User: The target is the Antitoxin Xre/MbcA/ParS-like toxin-binding domain-containing protein from Pseudomonadota.

Target sequence: MQKMNLEDRIALTRAVVGLLDSWGVGAAGQIALLALPAGTRPGAVRQFRQNTAFPESEQVMERIEHLIGIADALRTSYPRNAHMGNIWMNRTNHRFDDRTPLAAMLEDGLGGIIAVRTHLDCAYDWYISGSDGASR

Starting binder sequence: RLRAVSRSGSLSPERAREAERAARELARRLVERARRSPEGPVVPVAVELSDGSHVAVVAALLVDADGRPFLAFRARLYDRKTRTFVHVGDYEWR

The predicted pose of the binder on its target:
């Protein structure tokens, strides 16, 4: 990955915080999903939303890649208007032990994030291959 | 019996064995959950391997050409070193 300049890093940071805001994730949840360093305070999320880049961390970049991948998969799965991805993230689902997909991600860490992403990616694959049993 | 339909072509033999073992164990757990809740969808799960990589398995309830339902599983590995997903295997349960 090419090194980004500060302005681009700030823009990426704002976009990621905006995405998580749209899913209804509070400051503590955003810190957890992004694997931000221990000791990161909730007030830091306000700064990230405004004009401060995330710390440069392989773990944070890894989380960003997955969160963006989930967002992309949701847009592919629900290309219609408004909020369907946000609704899906917050709907109780037997596929996540009767938790919302968001709750699974918050509670299960990287494993939960990987499970949600894998579900979305594979459901789309079964959909485009004509599998009628593929779940969304 | 859980039957393999496809396997990885890109993992080393040792890595493929470890990932496939984890995938089959997860798939069996999903079968047991499906038996307990036959109308509900089967929850995707992931397990962390010793190197921090994760194997994830998802399931779908499909219908074969004879109209009989079966469970289809797809497993993939998130390789944490390369940050890529690698196919592990596809399985079926009848």
């Amino acid at each position: 990955m090419q090194k980004m300049n500060l302005e681009d890093r700030i823009a990426l940071t704002r976009a990621v915080v905006g995405l998580l805001d749209s899913w209804g994730v509070g400051a503590a949840g955003q810190i957890a999903l992004l694997a931000l360093p221990a000791g990161t305070r909730p007030g830091a999320v306000r700064q990230f939303r405004q004009n401060t880049a995330f710390p440069e961390s392989e773990q944070v970049m890894e989380r960003i890649e997955h969160l963006i991948g989930i967002a992309d998969a949701l847009r592919t799965s629900y290309p219609r208007n408004a909020h369907m991805g946000n609704i899906w993230m917050n709907r109780t689902n037997h596929r996540f032990d009767d938790r919302t997909p968001l709750a699974a991600m918050l509670e299960d860490g990287l494993g939960g994030i990987i499970a949600v992403r894998t579900h979305l990616d594979c459901a789309y694959d079964w959909y485009i291959s004509g599998s009628d049993g593929a779940s969304r | 019996r859980l039957r393999a339909v496809s396997r990885s072509g890109s993992l080393s033999p040792e890595r493929a064995r470890e990932a496939e073992r984890a995938a089959r164990e997860l798939a069996r757990r999903l079968v047991e959950r499906a038996r307990r809740s036959p109308e509900g969808p089967v929850v995707p799960v992931a397990v962390e391997l010793s190197d921090g990589s994760h194997v994830a398995v998802v399931a779908a309830l499909l219908v074969d050409a004879d109209g009989r339902p079966f469970l289809a599983f797809r497993a993939r590995l998130y390789d944490r070193k390369t940050r890529t997903f690698v196919h592990v295997g596809d399985y079926e349960w009848r």

Model: All structures and binding effects discussed here are computed predictions, and none is a measurement.

User: Is Arg80→Glu predicted to make this a better binder?

Model: No, a far worse one, so the starting sequence remains the working design. The binder's loop residue Arg80 forms a salt bridge with target Glu62 and lies against target Leu110. Glutamate puts a negative charge near Glu62, probably turning attraction into repulsion, and the variant cannot be placed reliably.

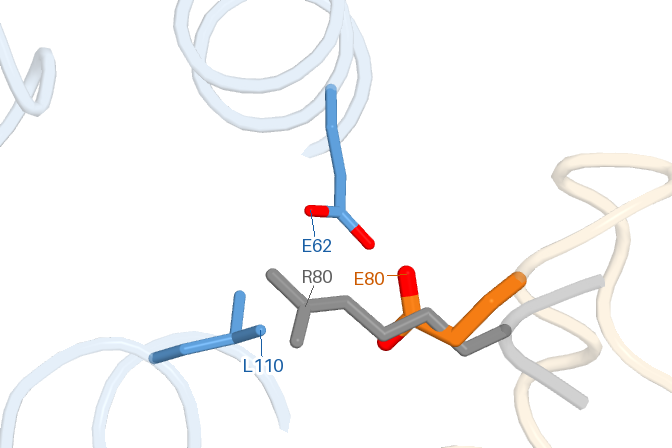
Arg80→Glu near target Glu62 and Leu110, with the old side chain gray, the new one orange and target residues blue. Each close-up shows one of several predicted models, with close polar atoms joined by dashes; a bond that most other predictions lack is treated as absent in the text.

User: Does Arg80→Ile weaken the modelled interaction?

Model: Yes, severely, leaving no dependable pose. Isoleucine could in principle suit the nonpolar target Leu110, but it cannot pair with Glu62. Losing the positive charge may therefore be harmful even without added repulsion.

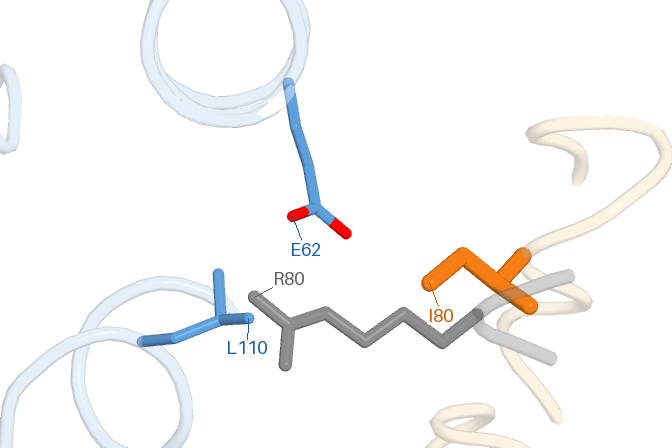
Arg80→Ile beside target Glu62 and Leu110.

User: Tell me whether the Arg83→Glu variant gains or loses predicted affinity.

Model: It loses a great deal. On the binder's fifth strand, Arg83 forms salt bridges with target Glu58 and Glu65, hydrogen-bonds to the Glu58 backbone and rests on Glu62. Another carboxylate is probably repelled by this acidic cluster, and no convincing complex emerges.

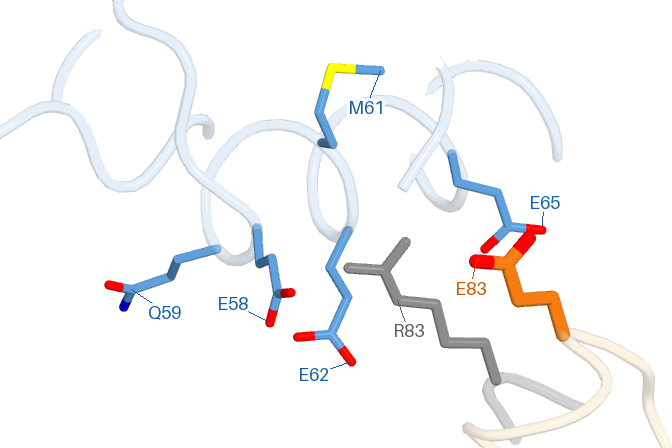
Arg83→Glu with target Glu58, Met61, Glu62 and Glu65.

User: Is computed binding lower or higher after Tyr78→Phe?

Model: Much lower. Tyr78, on the binder's fourth strand, hydrogen-bonds to target Glu62 and His66 and packs against both, as well as Ile114. Phenylalanine keeps the ring, yet the pose becomes uncertain, which points to the missing hydroxyl as important.

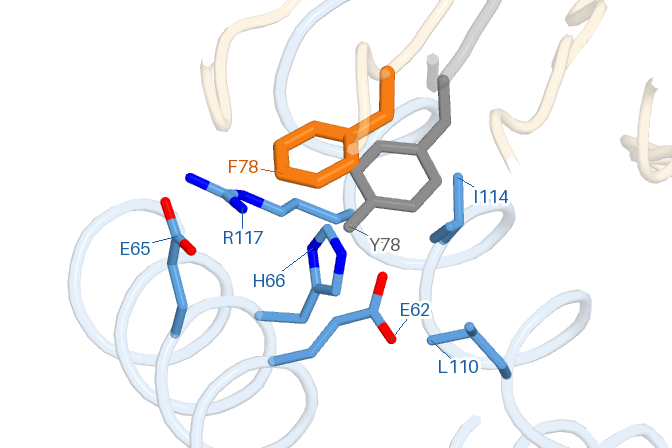
Tyr78→Phe among target Glu62, His66, Ile114 and their neighbours.

User: Should we expect a better binder from Tyr78→Glu?

Model: No, a much worse one, with no trustworthy placement. Glutamate removes the ring that covers target Ile114 and, being normally ionized, cannot donate a hydrogen bond to Glu62. The like charges may add to the damage.

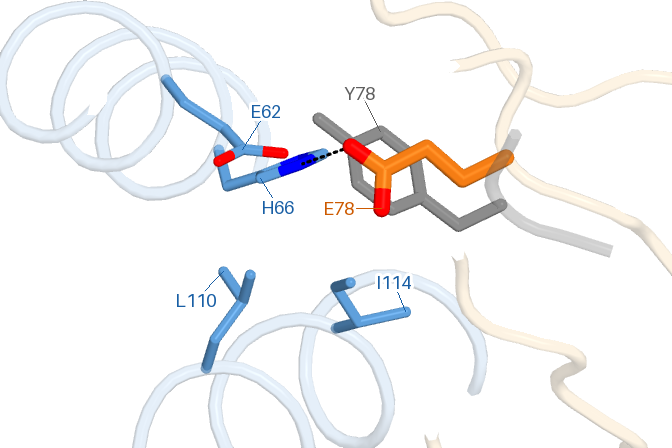
Tyr78→Glu near target Glu62, His66 and Ile114.

User: Does Tyr78→Asn weaken the predicted interaction?

Model: Yes, greatly, and the binding position is unresolved. Asparagine can donate hydrogen bonds, but it is probably too short to reach target Glu62 and His66 as tyrosine does, and offers Ile114 little nonpolar surface.

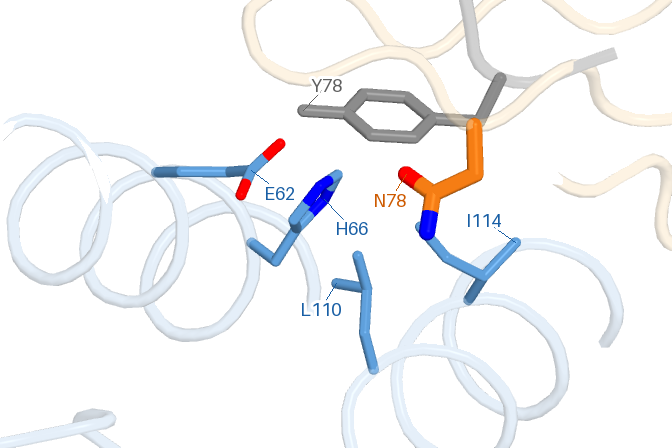
Tyr78→Asn laid onto the earlier pose, with target Glu62, His66 and Ile114.

User: Does the Ala56→Gly variant gain or lose modelled affinity?

Model: It loses affinity. Ala56, on the binder's third strand, sits against target Thr118, which glycine only grazes. Binder Arg76 picks up contact with target Cys122, but binder Arg74 loses its salt bridge to target Asp125. The methyl group likely fills a small space, and glycine may also loosen the strand.

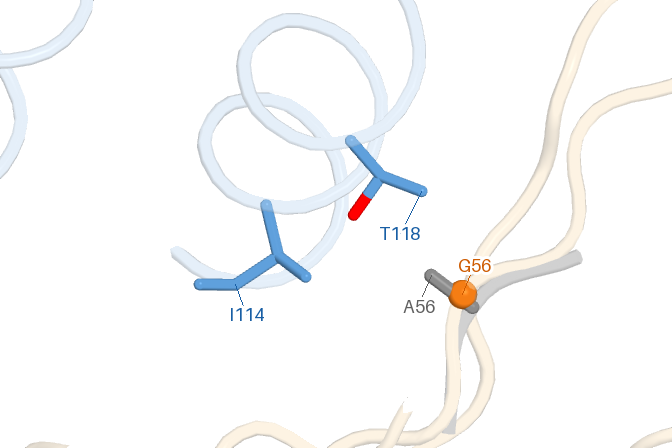
Ala56→Gly beside target Ile114 and Thr118.

User: Is predicted binding lower or higher after Arg76→Asp?

Model: Far lower. Arg76, on the binder's fourth strand, hydrogen-bonds to target Thr118 and forms a salt bridge with Asp121, packing on both despite the like charge of target Arg117 nearby. Aspartate hardly reaches Thr118, and its charge is presumably unwelcome near Asp121.

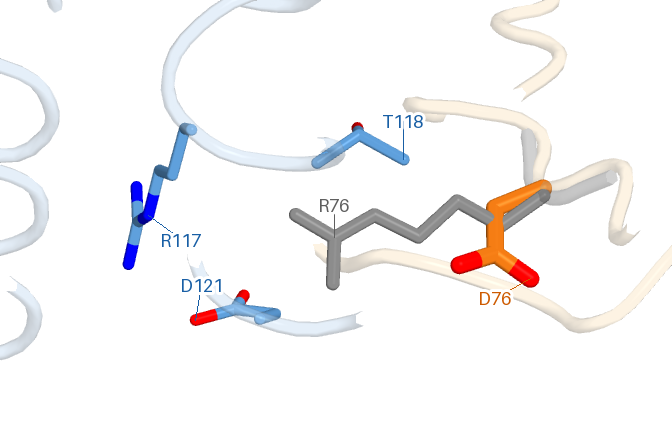
Arg76→Asp with target Arg117, Thr118 and Asp121.

User: Does Arg83→Lys make a better binder in the predictions?

Model: No, a worse one. Lysine still rests on target Glu62, but loses the salt bridges to Glu58 and Glu65 and the hydrogen bond to the Glu58 backbone. Positive charge alone seems insufficient: arginine's longer reach and broad guanidinium group can engage several partners at once.

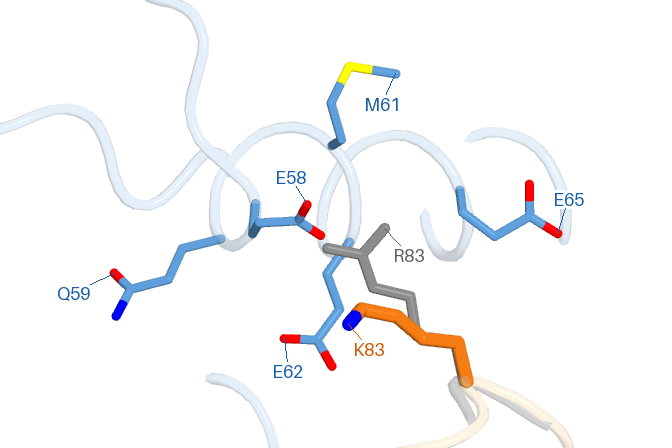
Arg83→Lys with target Glu58, Glu62 and Glu65.

User: Is Tyr78→Arg expected to weaken the interaction?

Model: Yes, sharply, and no reliable pose remains. Arginine might seem a match for target Glu62, but it lacks the ring that lies against His66 and Ile114, and could bring positive charge near target Arg117. The site appears to need both ring and hydroxyl.

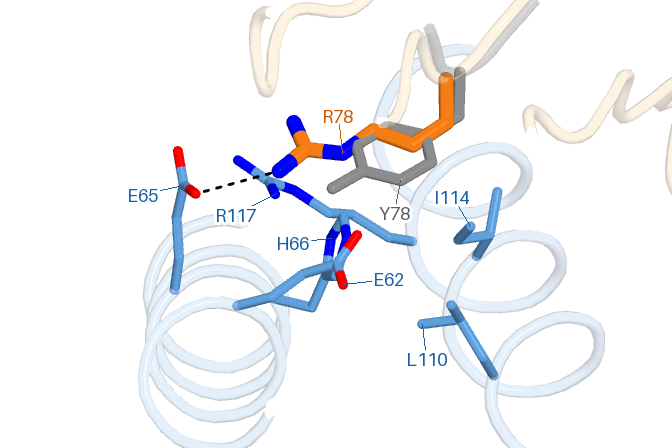
Tyr78→Arg among target Glu62, His66, Ile114 and Arg117.

User: Tell me whether the Arg80→Tyr variant gains or loses computed affinity.

Model: It loses heavily, and its placement is uncertain. Tyrosine offers bulk and a hydrogen-bond donor, but no salt bridge to target Glu62. Acidic, aliphatic and aromatic replacements all fare badly, consistent with a need for arginine's charge.

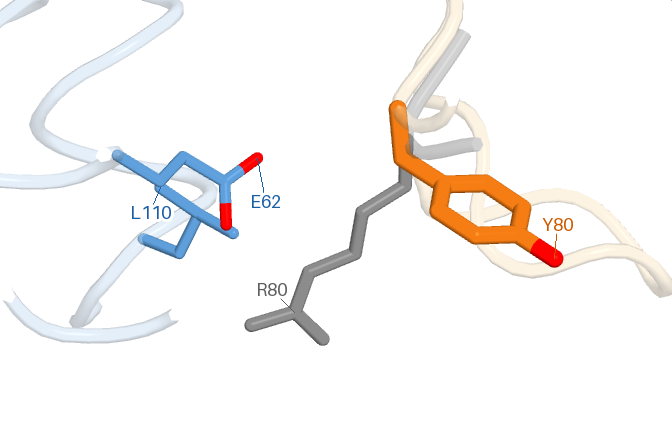
Arg80→Tyr near target Glu62 and Leu110.

User: Is modelled binding lower or higher after Arg76→Asn?

Model: Much lower. Asparagine gives up the bonds to target Thr118 and Asp121 and merely brushes Cys122. The binder shifts, and its Arg74 loses the salt bridge to target Asp125. A neutral replacement is costly too, so repulsion is unlikely to be the whole explanation for aspartate.

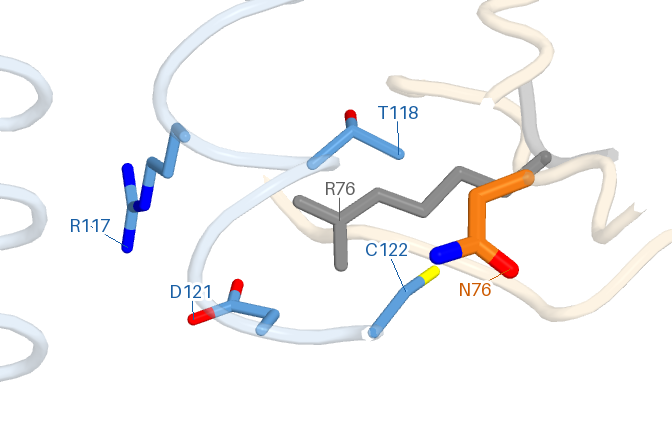
Arg76→Asn with target Thr118, Asp121 and Cys122.

User: Is Ala56→Ile predicted to improve the binder?

Model: No, it makes it worse. Isoleucine extends the contact from target Thr118 to Ile114 and Ala115, but binder Arg76 loses its hydrogen bond and packing with Thr118. The extra bulk seems to disrupt a more valuable neighbour, leaving alanine the best of the sizes tried.

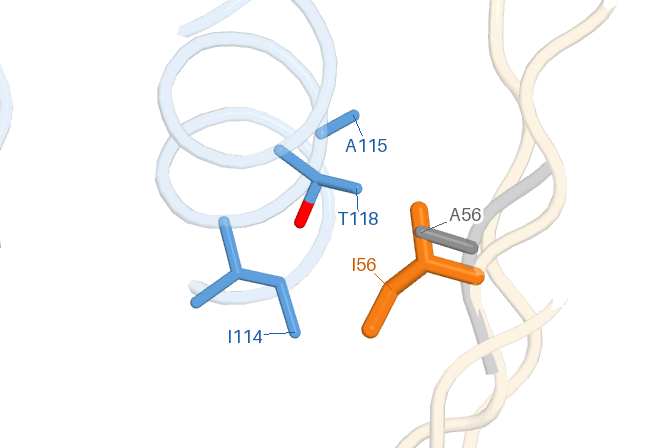
Ala56→Ile against target Ile114, Ala115 and Thr118.

User: Does Arg76→Thr weaken the computed interaction?

Model: Yes, it does. Threonine has only marginal contact with target Thr118 and no salt bridge to Asp121. The loss is smaller than with aspartate or asparagine, perhaps because threonine suits a strand better, though the contacts don't explain the difference.

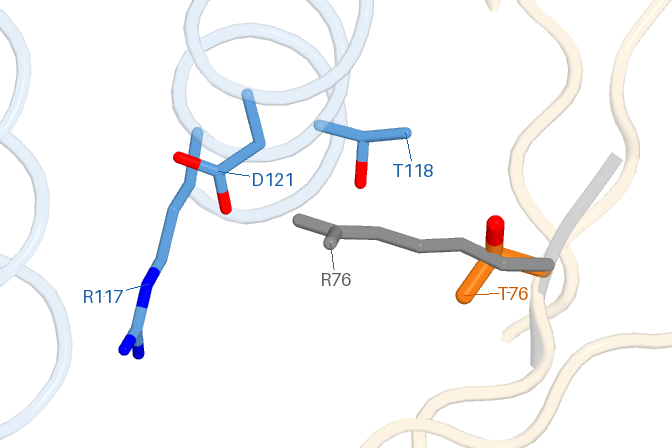
Arg76→Thr near target Arg117, Thr118 and Asp121.

User: Does the Pro44→Ala variant gain or lose predicted affinity?

Model: It gains affinity and becomes the working design. Pro44, in a binder loop, packs on target Arg95, Phe96 and His119, whereas alanine lies against Ala115. Removing the proline ring may let the loop settle differently along the target helix, although the contacts alone don't account for the gain.

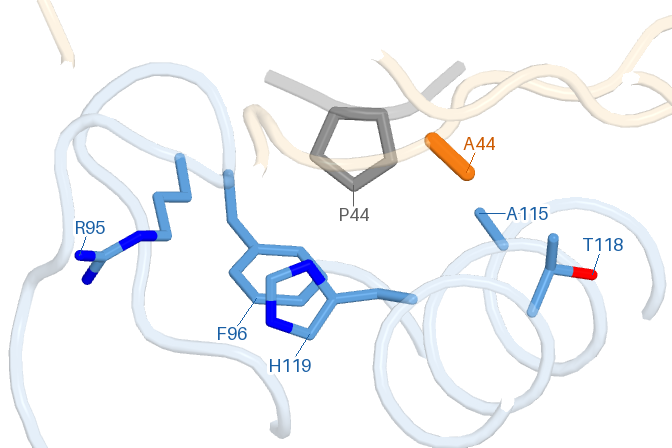
Pro44→Ala with target Arg95, Phe96, Ala115 and His119.

User: Is binding expected to be lower or higher after Val58→Ile?

Model: Neither; it is essentially the same, so valine stays. Val58, on the binder's third strand, touches target Cys122 and Trp126, and isoleucine adds His119 and Ala123. Meanwhile binder Val43, Ala44 and Arg74 lose their packing on target Arg95, Ala115 and Cys122, respectively. The gains and losses appear to cancel.

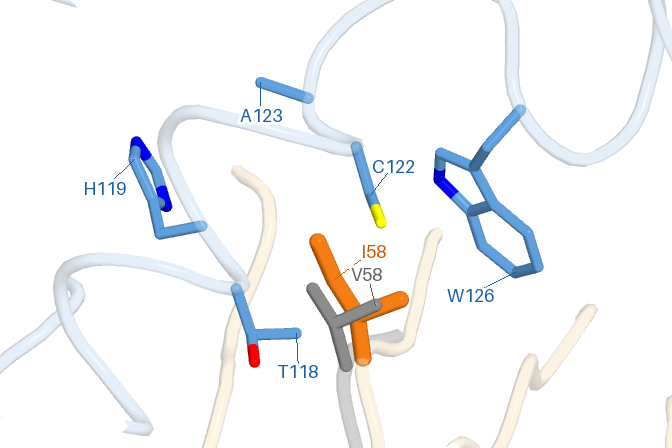
Val58→Ile among target His119, Cys122, Ala123 and Trp126.

User: Does Val45→Pro make this a better binder in the model?

Model: Yes, it does, and it joins Ala44 in the working design. The binder's loop residue Val45 scarcely meets target Ala115, while proline packs on Asp108. Binder Arg33 gains a hydrogen bond to the target's Arg95 backbone and packing on Asp97, and the backbone of binder Pro41 bonds to target His119. Proline may hold the loop in a shape that favors these contacts. That apparently outweighs the lost packing of binder Val43 on Arg95 and Ala44 on Ala115, and the lost hydrogen bond from binder Tyr78 to target His66.

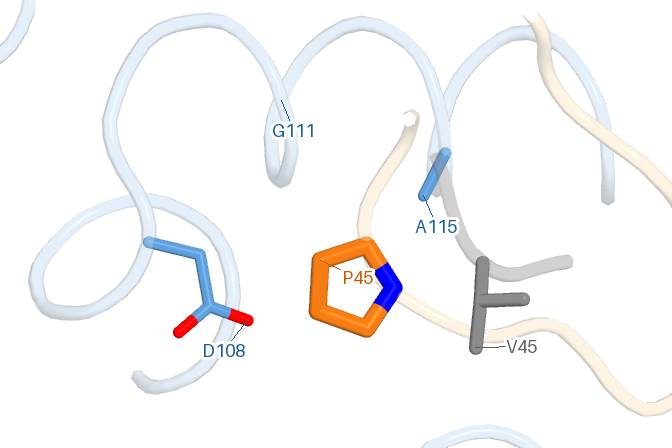
Val45→Pro near target Asp108, Gly111 and Ala115.

User: Does Glu39→Ala weaken the predicted interaction?

Model: No, it is essentially unaffected, and the working design keeps Glu39. This loop residue makes a salt bridge and a backbone hydrogen bond with target Arg95, whereas alanine touches His94. The contacts just gained by binder Arg33 and Pro41 disappear, while binder Pro45 and Val58 gain packing on target Gly111 and His119. The loop seems to have more than one comparable arrangement.

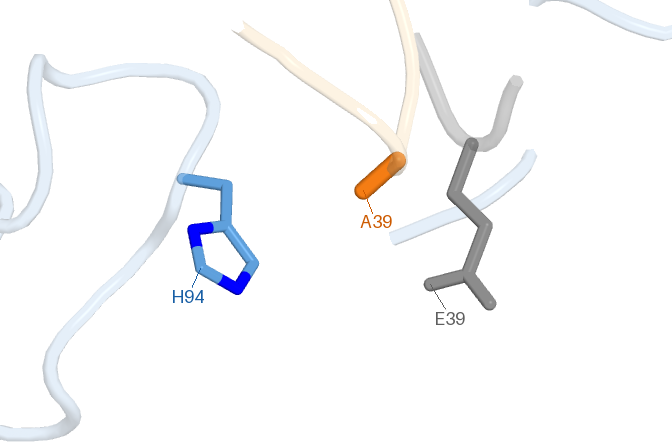
Glu39→Ala beside target His94, with the old binder laid onto the new pose.

User: Tell me whether the Pro45→Arg variant gains or loses modelled affinity.

Model: It loses affinity, so proline stays. Arginine trades the packing on target Asp108 for a salt bridge with Asp97 and a hydrogen bond to the Arg95 backbone. The pose shifts, letting binder Ala44 touch target His119 and restoring the bond from Tyr78 to His66. However, binder Arg33 loses its Arg95 hydrogen bond and Asp97 packing, and Glu39 its salt bridge. The new arginine may compete with Arg33 while giving up proline's rigidity.

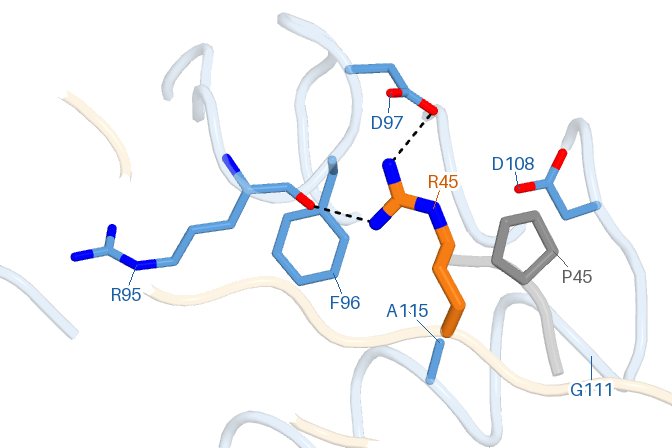
Pro45→Arg with target Arg95, Asp97 and Asp108.

User: Which design is best overall?

Model: The one carrying Pro44→Ala + Val45→Pro, which is predicted to bind far better than the start, with a confidently modelled interface.

Final binder sequence: RLRAVSRSGSLSPERAREAERAARELARRLVERARRSPEGPVVAPAVELSDGSHVAVVAALLVDADGRPFLAFRARLYDRKTRTFVHVGDYEWR

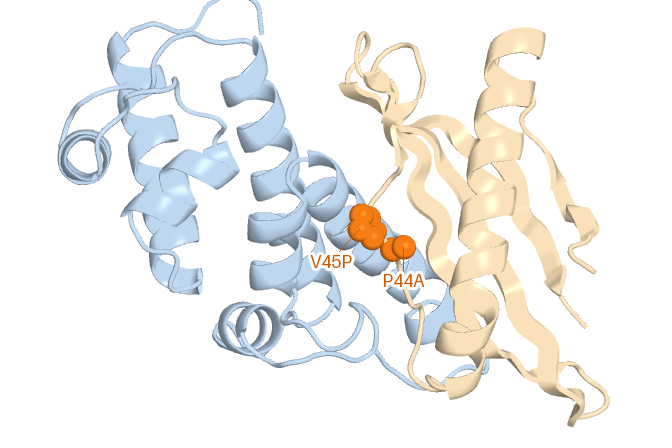
The final complex, with the target pale blue, the binder pale orange and the side chains that differ from the start as orange spheres.

User: What does this target want from a binder?

Model: The predictions favor arginines facing its acidic residues: binder Arg80 at target Glu62, Arg83 at Glu58 and Glu65, and Arg76 at Asp121 and Thr118. They also favor tyrosine at binder position 78, with its ring against target His66 and Ile114 and its hydroxyl bonded to Glu62.

Binder position 56 does best with alanine against target Thr118, while position 58 accepts valine or isoleucine near Cys122 and Trp126. In the binder's loop, alanine at 44 followed by proline at 45 is preferred, and the charge of Glu39 appears dispensable. Binder Arg33, Arg74 and Phe85 also contact the target, but no variant tests them.

The predictions argue against acidic or neutral replacements for arginines 76, 80 and 83, lysine at 83, removing the ring or hydroxyl of Tyr78, glycine or extra bulk at 56, and arginine at 45, where new contacts come at the expense of existing ones.